# Designing a minibinder for a DUF4468 protein

How does a small helical protein hold on to a surface that mixes oily helices, aromatic strands and polar side chains? Covering the nonpolar parts releases water, but any polar group covered along the way needs a new partner. That is the problem posed by our target, a DUF4468 domain-containing protein from Bacteroidota.

Target sequence: MLFTFTKAHKIMKHSTTILIIISVFISSFQLRENSNTRDQESKVVNGSIEINASTAKVWDIITNEDHAKILGNIFVKNGFVKSDWKLNSKVHFIYEPDYIVYSGIITKITEEEFIQIDYNINGLEYVEKFTIEKLGSVAKLSAVISPYGNDYNKQKATWQNWLLKVKELSEKSQK

The starting binder, 68 residues long: MRKPYEEMTPEERRELAADFVRRIDDALGSPSLDAVRAELREFIRSLTRGQAMEFFFLQIDEVHRRAQ

The two are predicted to dock like this:
Amino acid sequence: MLFTFTKAHKIMKHSTTILIIISVFISSFQLRENSNTRDQESKVVNGSIEINASTAKVWDIITNEDHAKILGNIFVKNGFVKSDWKLNSKVHFIYEPDYIVYSGIITKITEEEFIQIDYNINGLEYVEKFTIEKLGSVAKLSAVISPYGNDYNKQKATWQNWLLKVKELSEKSQK
Amino acid sequence: MRKPYEEMTPEERRELAADFVRRIDDALGSPSLDAVRAELREFIRSLTRGQAMEFFFLQIDEVHRRAQ
């Protein structure tokens, strides 16, 4: 009785605290800088990298669950993306082992060429576009992601690291 | 003002997350909760989305630790 009551009380307190933390976290996805709004809501991360690998290999690195944790960890430790990678499929960002943090929808996809993922996260419409172009014997991977506000410079750096990691993984397995 | 999040060590980030969790726990059922929530919200708004997500899970980890 006493031990069971104490455990139930801890669970209730635990749940309330988690709900508060969740509510504040979700609000963080709104565009938030209000001191200079003209530059923040329009900023776009554009990045590209040439990869000494086939477009098929680059596609496999981006879409294969075997690499999802390595790529996700660039953004969040223990985070990874999971999707069926088909038109109208969901893209889930997961915190290990299976907690879905938020989701997007693939609104355009052409195998080995293009992926567009549209998110609506607490009212923020946020879009990720990835293009893979065949340039002779190499591939060119491009990322266009928008919108960003006061977090633009930090997010740009993070996406550059993601591009470098995709390159590293793609080229490693070609040898 | 505290140093930017990206300049904090992993331990400093964890300690800050733990501080917010403790302050929320201590404020449950009192009017002071609104002040703690507002402070956390302003801090989170200063982070990138990835940083905010990391900090969220640092807080969740601390809640679990305190529940044990």

All structures and effects here come from a structural model, and none has been checked by experiment.

Each step makes changes to the binder and is compared with the parent sequence, the best design so far. At the outset, the model cannot place the binder on the target with confidence.

## The binder's third helix and its neighbours

Problem, step 1. What happens with Arg49Lys + Phe57Tyr, both in the third helix?

Solution. Predicted affinity is essentially unchanged, and the parent sequence stays. Lysine keeps the positive charge and tyrosine keeps the ring, and the binder still has no dependable position.

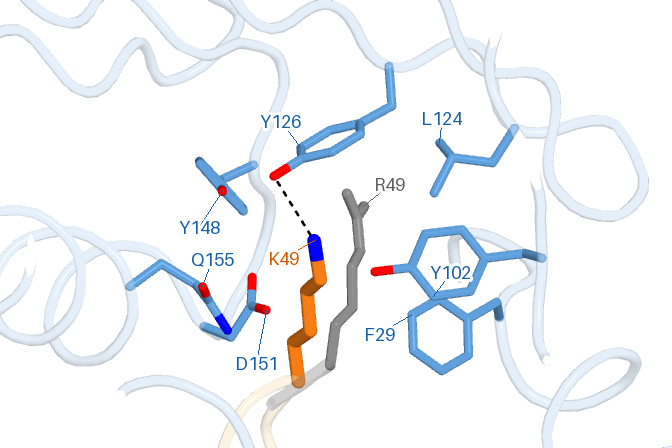
Arg49Lys with target Phe29, Tyr102 and Tyr126, showing the old side chain in gray, the new one in orange and target residues in blue. Only one of the repeated predictions is pictured each time, with dashes for its possible hydrogen bonds; the description keeps to bonds found in a majority of the models.

Problem, step 2. What about Arg49Trp + Val63Thr, near opposite ends of that helix?

Solution. The modelled interaction is about as strong as before, so neither change is kept. Contacts do emerge: Trp49 lies against target Phe29, Tyr102, Tyr119 and Tyr126. Thr63 rests on target His14, Thr17 and Ile18, with a backbone hydrogen bond to His14. Plausible contacts alone do not guarantee a predicted gain.

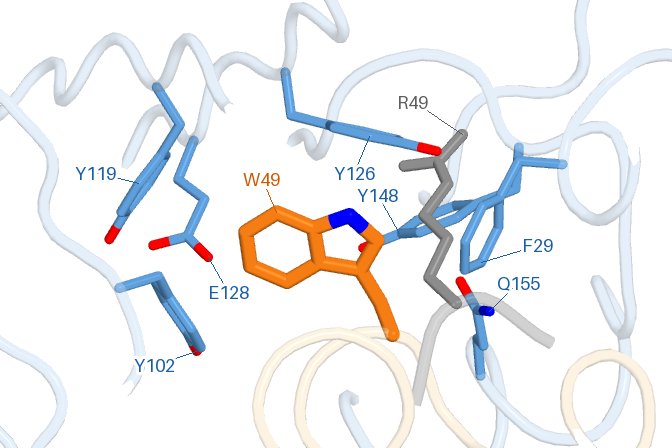
Arg49Trp with target Phe29, Tyr102, Tyr119 and Tyr126.

Problem, step 3. How does the binder fare with Glu6Met + Ile60Trp?

Solution. Predicted affinity is lower, and the pair is dropped. The opening loop loses a charge and the third helix gains a large ring, but without a reliable placement we cannot trace the loss to contacts.

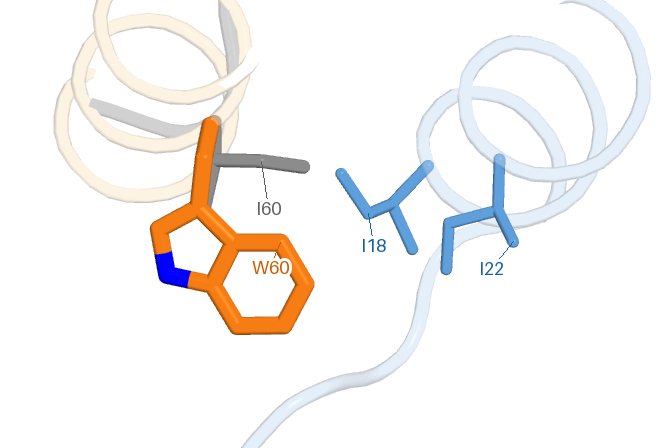
Ile60Trp with target Ile18 and Ile22.

Problem, step 4. Suppose we trim side chains in the second and third helices, with Ile44Ala + Phe57Leu?

Solution. Expected affinity holds roughly level, and we keep the parent sequence. Both positions stay nonpolar, and the binder's location remains uncertain.

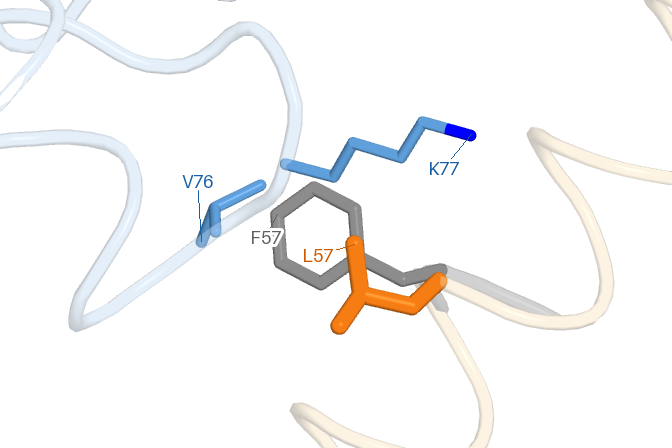
Phe57Leu with target Val76 and Lys77.

Problem, step 5. What follows from Glu6Gln + Phe57Trp?

Solution. Little difference in affinity is predicted, and nothing is carried forward. Neutralizing position 6 while enlarging the ring at 57 still defines no interface.

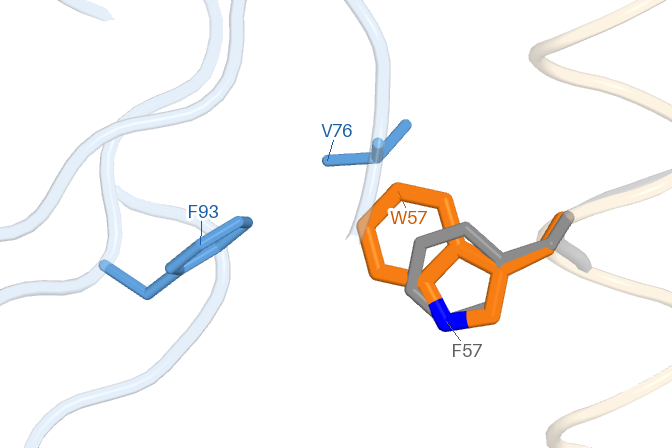
Phe57Trp with target Val76 and Phe93.

Problem, step 6. How much do the conservative changes Glu6Asp + Phe56Tyr matter?

Solution. The modelled interaction gets weaker, so both are discarded. One shortens an acid and the other adds a hydroxyl to a ring, but the unsettled complex offers no explanation.

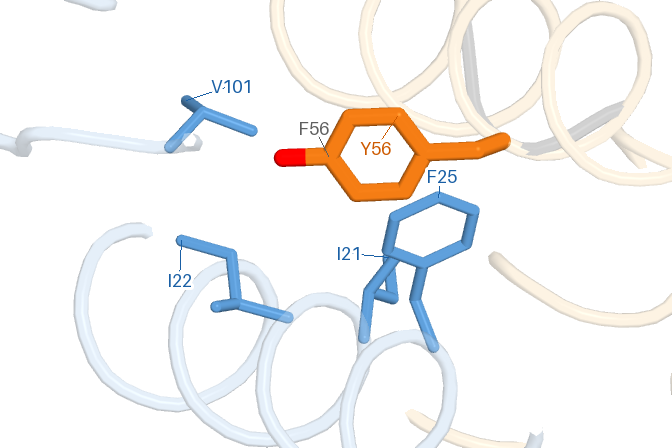
Phe56Tyr with target Ile21, Ile22, Phe25 and Val101.

Problem, step 7. What do we get from Ile24Trp + Met53Gln, in the first and third helices?

Solution. The pair is expected to reduce affinity and is set aside. Added bulk at 24 or added polarity at 53 could be responsible, and there are no trustworthy contacts to decide between them.

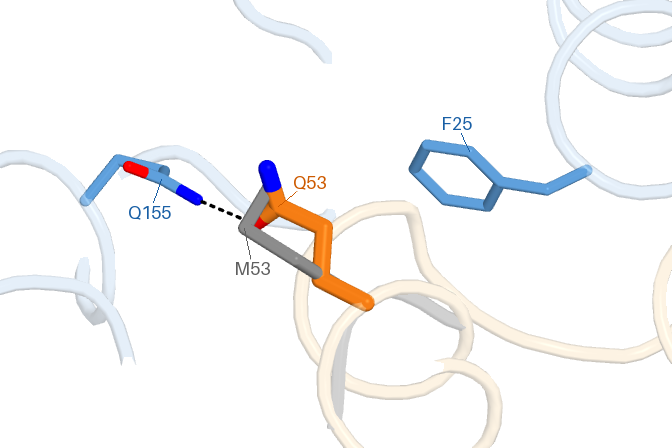
Met53Gln with target Phe25 and Gln155.

Problem, step 8. What if we alter the second helix's charges and remove a ring from the third, with Leu40Arg + Arg45Glu + Phe57Ile?

Solution. Predicted affinity is lower, and the parent sequence stands. Putting a charge in place of leucine might disturb packing, though with the binder still unplaced this is conjecture.

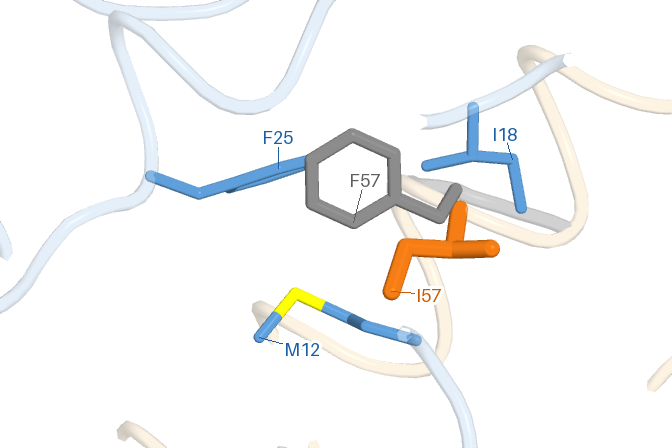
Phe57Ile with target Met12, Ile18 and Phe25.

## Facing the target's strands

Problem, step 9. What does Arg49Phe + Phe57Leu do?

Solution. The modelled interaction is about the same, and the pair is not retained. As in step 2, a ring at 49 comes with no predicted gain, and this time no clear placement emerges.

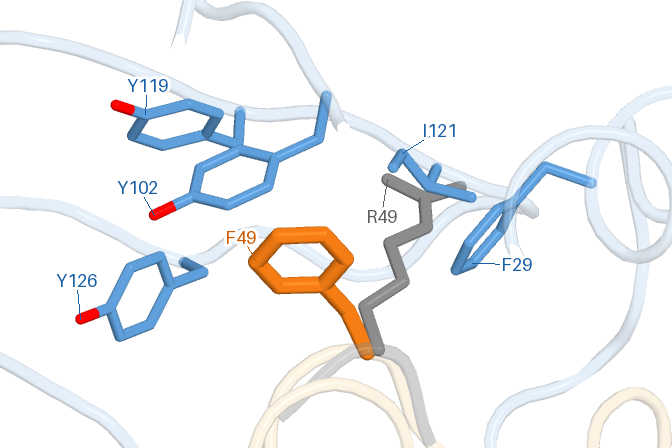
Arg49Phe with target Phe29, Tyr102, Ile121 and Tyr126.

Problem, step 10. What is the effect of Asp25Thr + Met53Ile, in the first and third helices?

Solution. Predicted affinity is much higher, and this becomes the parent sequence. The binder now has a defined position. Thr25 hydrogen-bonds to target Thr17, while Ile53 nestles against target Phe25, Phe93, Tyr95 and Val101.

Threonine can bond to a partner without bringing a charge to a largely nonpolar helix. Isoleucine is less flexible than methionine and may lose less freedom on settling among rings. Both explanations are reasonable, but the changes arrive together, so neither gets sole credit.

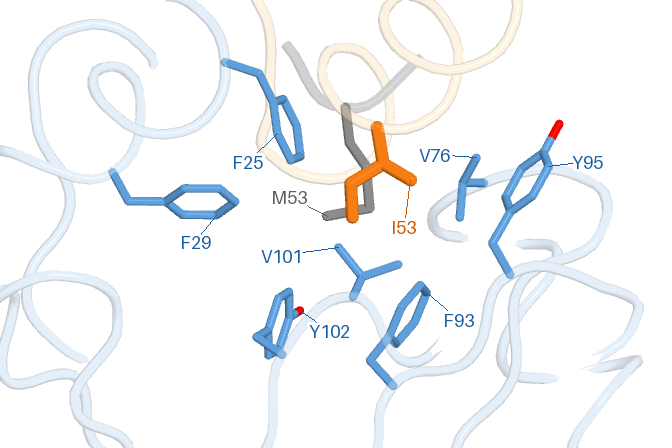
Met53Ile with target Phe25, Phe93, Tyr95 and Val101.

Problem, step 11. What happens when Arg37Ala + Gly50Glu removes a base from the second helix and adds an acid to the third?

Solution. The modelled interaction gets much stronger, and both changes are carried forward. Gly50 only grazed target Phe75 and Val76. Glu50 lies against those residues and target Phe93, and hydrogen-bonds to target Gln155. Glutamate also favors a helix more than glycine does.

Arg37 rested on target Ile20, whereas Ala37 just brushes target Val24. Elsewhere, binder Arg49, Ile53 and Glu54 gain contacts with target Ile121, Tyr102 and Tyr95, respectively. The additions around position 50 suggest that it contributes, although shedding the long arginine may help too.

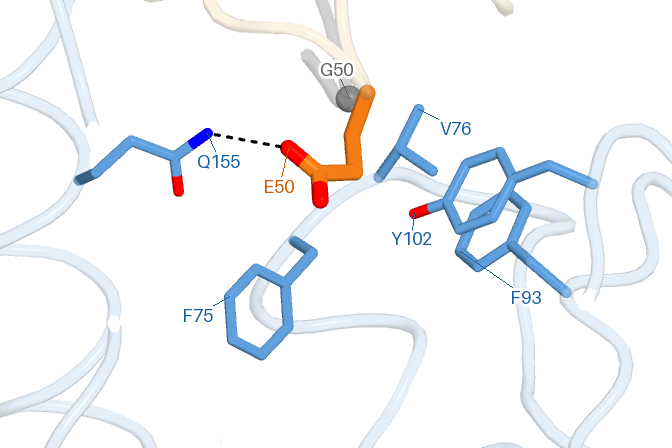
Gly50Glu with target Phe75, Val76, Phe93 and Gln155.

Problem, step 12. How does the third helix respond to Arg49Met + Phe57Ala + Val63Ala?

Solution. These changes are expected to enhance affinity, and they give the new parent sequence. Arg49 lay against target Phe29, Tyr102, Ile121 and Tyr126. Met49 keeps Phe29 and Tyr126, trades the others for target Leu124, Pro147, Tyr148 and Gly149, and makes a backbone hydrogen bond to target Gln155. A flexible, uncharged chain plausibly suits this mostly nonpolar patch.

Ala57 touches target Val101, where Phe57 met target Tyr95 and Tyr99. Ala63 keeps valine's contact with target Ile18 but loses His14. The smaller side chains may let the helix reseat: binder Glu50 and Ile53 leave target Phe93, and Glu50 also leaves Val76. Meanwhile binder Tyr5, Glu6 and Pro10 engage the target loop at Val76, Lys77 and Asn78.

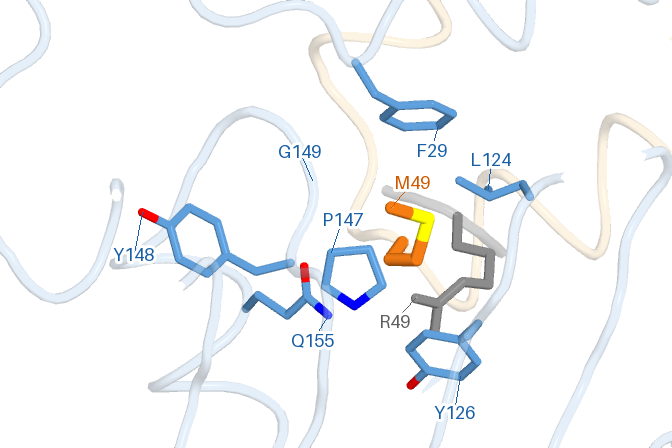
Arg49Met with target Phe29, Leu124, Tyr126, Tyr148 and Gln155.

## Along the flanking helices and loops

Problem, step 13. What comes of Glu7Asp + Leu28His + Ile44Val, in two loops and the second helix?

Solution. Predicted affinity is much lower, so the parent sequence remains. Ile44 covered target Ser28 and Phe29. The shorter Val44 instead meets target Val24 and makes a backbone hydrogen bond to target Arg32. Asp7 loses glutamate's faint contact with target Lys77, while His28 keeps leucine's partners, target Lys13 and Thr16.

The binder shifts toward target Arg32 and releases the Val76 to Asn78 loop. Losing the fit at 44 may drive this movement, but the other changes cannot be excluded.

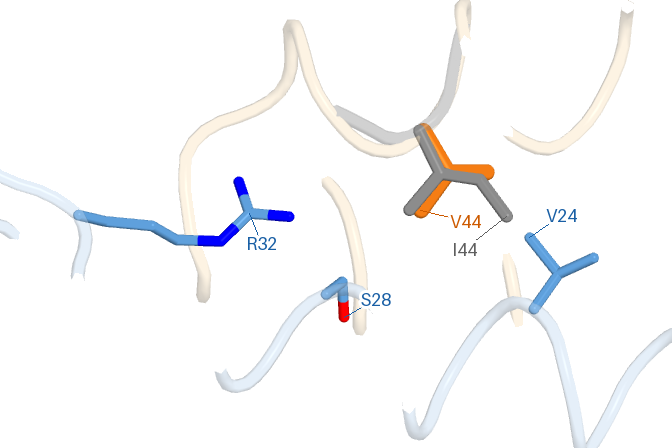
Ile44Val with target Val24, Ser28 and Arg32.

Problem, step 14. What do you expect from Arg41Tyr + Ser46Asp + Glu54Leu, across the second and third helices?

Solution. The modelled interaction gets far weaker, and all are rejected. The model can no longer place the binder reliably. In the parent sequence, Arg41 hydrogen-bonds to target Ser27 and rests on Ser28, Ser46 makes a backbone hydrogen bond to target Lys154, and Glu54 lies against target Phe93 and Tyr102.

Leucine might seem a natural match for those rings, and aspartate for that lysine. Yet the combination loses the interface, and we cannot tell which change is responsible.

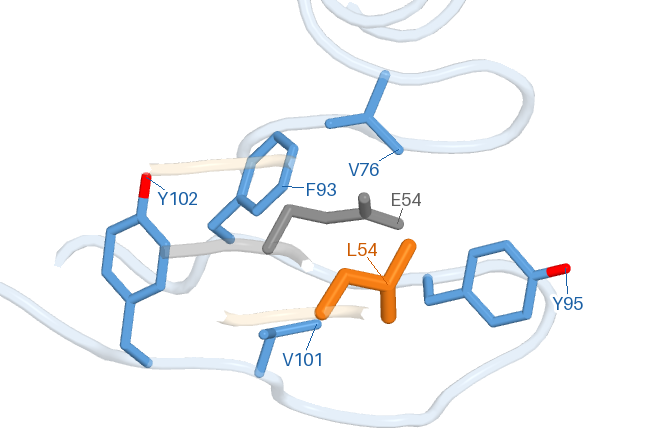
Glu54Leu with target Phe93, Tyr95 and Tyr102.

Problem, step 15. What happens if Ile60Glu + Arg66Glu adds acids toward the end of the third helix?

Solution. Predicted affinity hardly moves, and the parent sequence is retained. Ile60 only skimmed target Ile18, Ile21 and Ile22, and Glu60 instead hydrogen-bonds to target Asn122. The backbone hydrogen bond at 66 switches from target His14 to Lys10, while binder Thr25 loses touch with target Lys13. These positions may be tolerant, or the gains and losses may cancel.

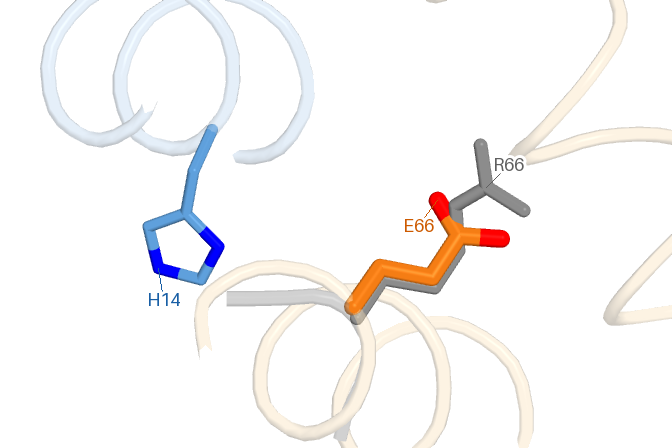
Arg66Glu with target His14.

Problem, step 16. How does Ile44Leu + Arg45Glu + Glu50Gly fare, around the turn between the second and third helices?

Solution. It is expected to reduce affinity sharply and is not adopted. In the parent sequence, Glu50 lies against target Phe75 and hydrogen-bonds to target Tyr126, Gln155 and Trp159, which may offset its proximity to the like-charged target Glu128. Glycine has no side chain to make those bonds.

Glu45 lacks arginine's hydrogen bonds to the backbone of target Ser27 and Ser28, as expected when a donor becomes an acceptor. Leu44 loses target Phe29. As in step 13, the binder slides toward target Arg32 and leaves the Val76 to Asn78 loop. The result fits an important role for Glu50 without isolating it.

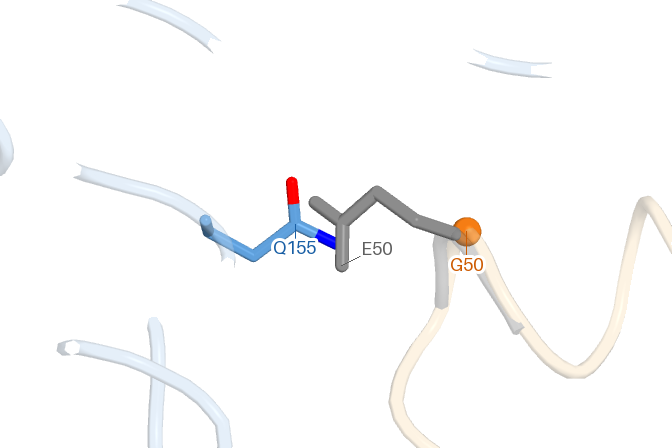
Glu50Gly with target Gln155.

Problem, step 17. What if we enlarge side chains in the second and third helices, with Ala37Val + Ala57Leu?

Solution. Predicted affinity is lower, and the alanines stay. Val37 makes only glancing contact with target Ile20 and Val24. Leu57 moves from alanine's partner, target Val101, to target Ile100 and Tyr102.

Some packing is gained, including binder Ile53 on target Phe25, but binder Arg14 loses target Tyr95 and Tyr99, and binder Arg41 loses target Ser28. Leucine at 57 came with no predicted loss in steps 4 and 9, so any penalty from its bulk probably depends on this particular fit.

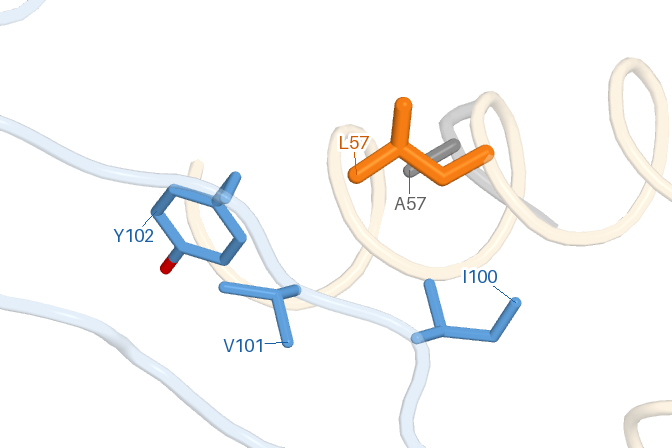
Ala57Leu with target Ile100, Val101 and Tyr102.

## The interface as a whole

The best design comes from step 12 and carries Asp25Thr + Arg37Ala + Arg49Met + Gly50Glu + Met53Ile + Phe57Ala + Val63Ala. Its predicted affinity is far higher than that of the starting binder, and its modelled interface is well defined.

Final sequence: MRKPYEEMTPEERRELAADFVRRITDALGSPSLDAVAAELREFIRSLTMEQAIEFFALQIDEAHRRAQ

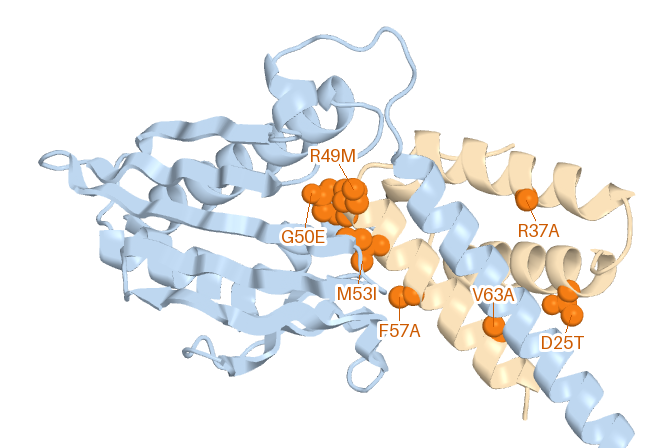
The final complex, with the target in pale blue, the binder in pale orange and side chains that differ from the start as orange spheres.

What, then, does this target want? The predictions favor a third helix that presents nonpolar side chains around a well-partnered acid. Flexible Met49 fits beside target Phe29, Leu124 and Tyr148. Branched Ile53 meets target Tyr102, Ile121 and Tyr126, and aromatic Phe56 covers target Ile21, Ile22 and Phe25. Among them, Glu50 accepts hydrogen bonds from target Tyr126, Gln155 and Trp159.

Along the target's helix, the predictions favor a small neutral hydroxyl at binder position 25 for target Thr17, isoleucine at 44 for target Phe29, and arginine donors at 41 and 45 for target Ser27 and Ser28. Alanine suits binder positions 37, 57 and 63.

They argue against combinations that remove Glu50, reshape Ile44, replace those arginines or Glu54, or add bulk at 37 and 57, as well as shifts that pull the binder off the target's Val76 to Asn78 loop. Because every step combines changes, these preferences are best supported as a set.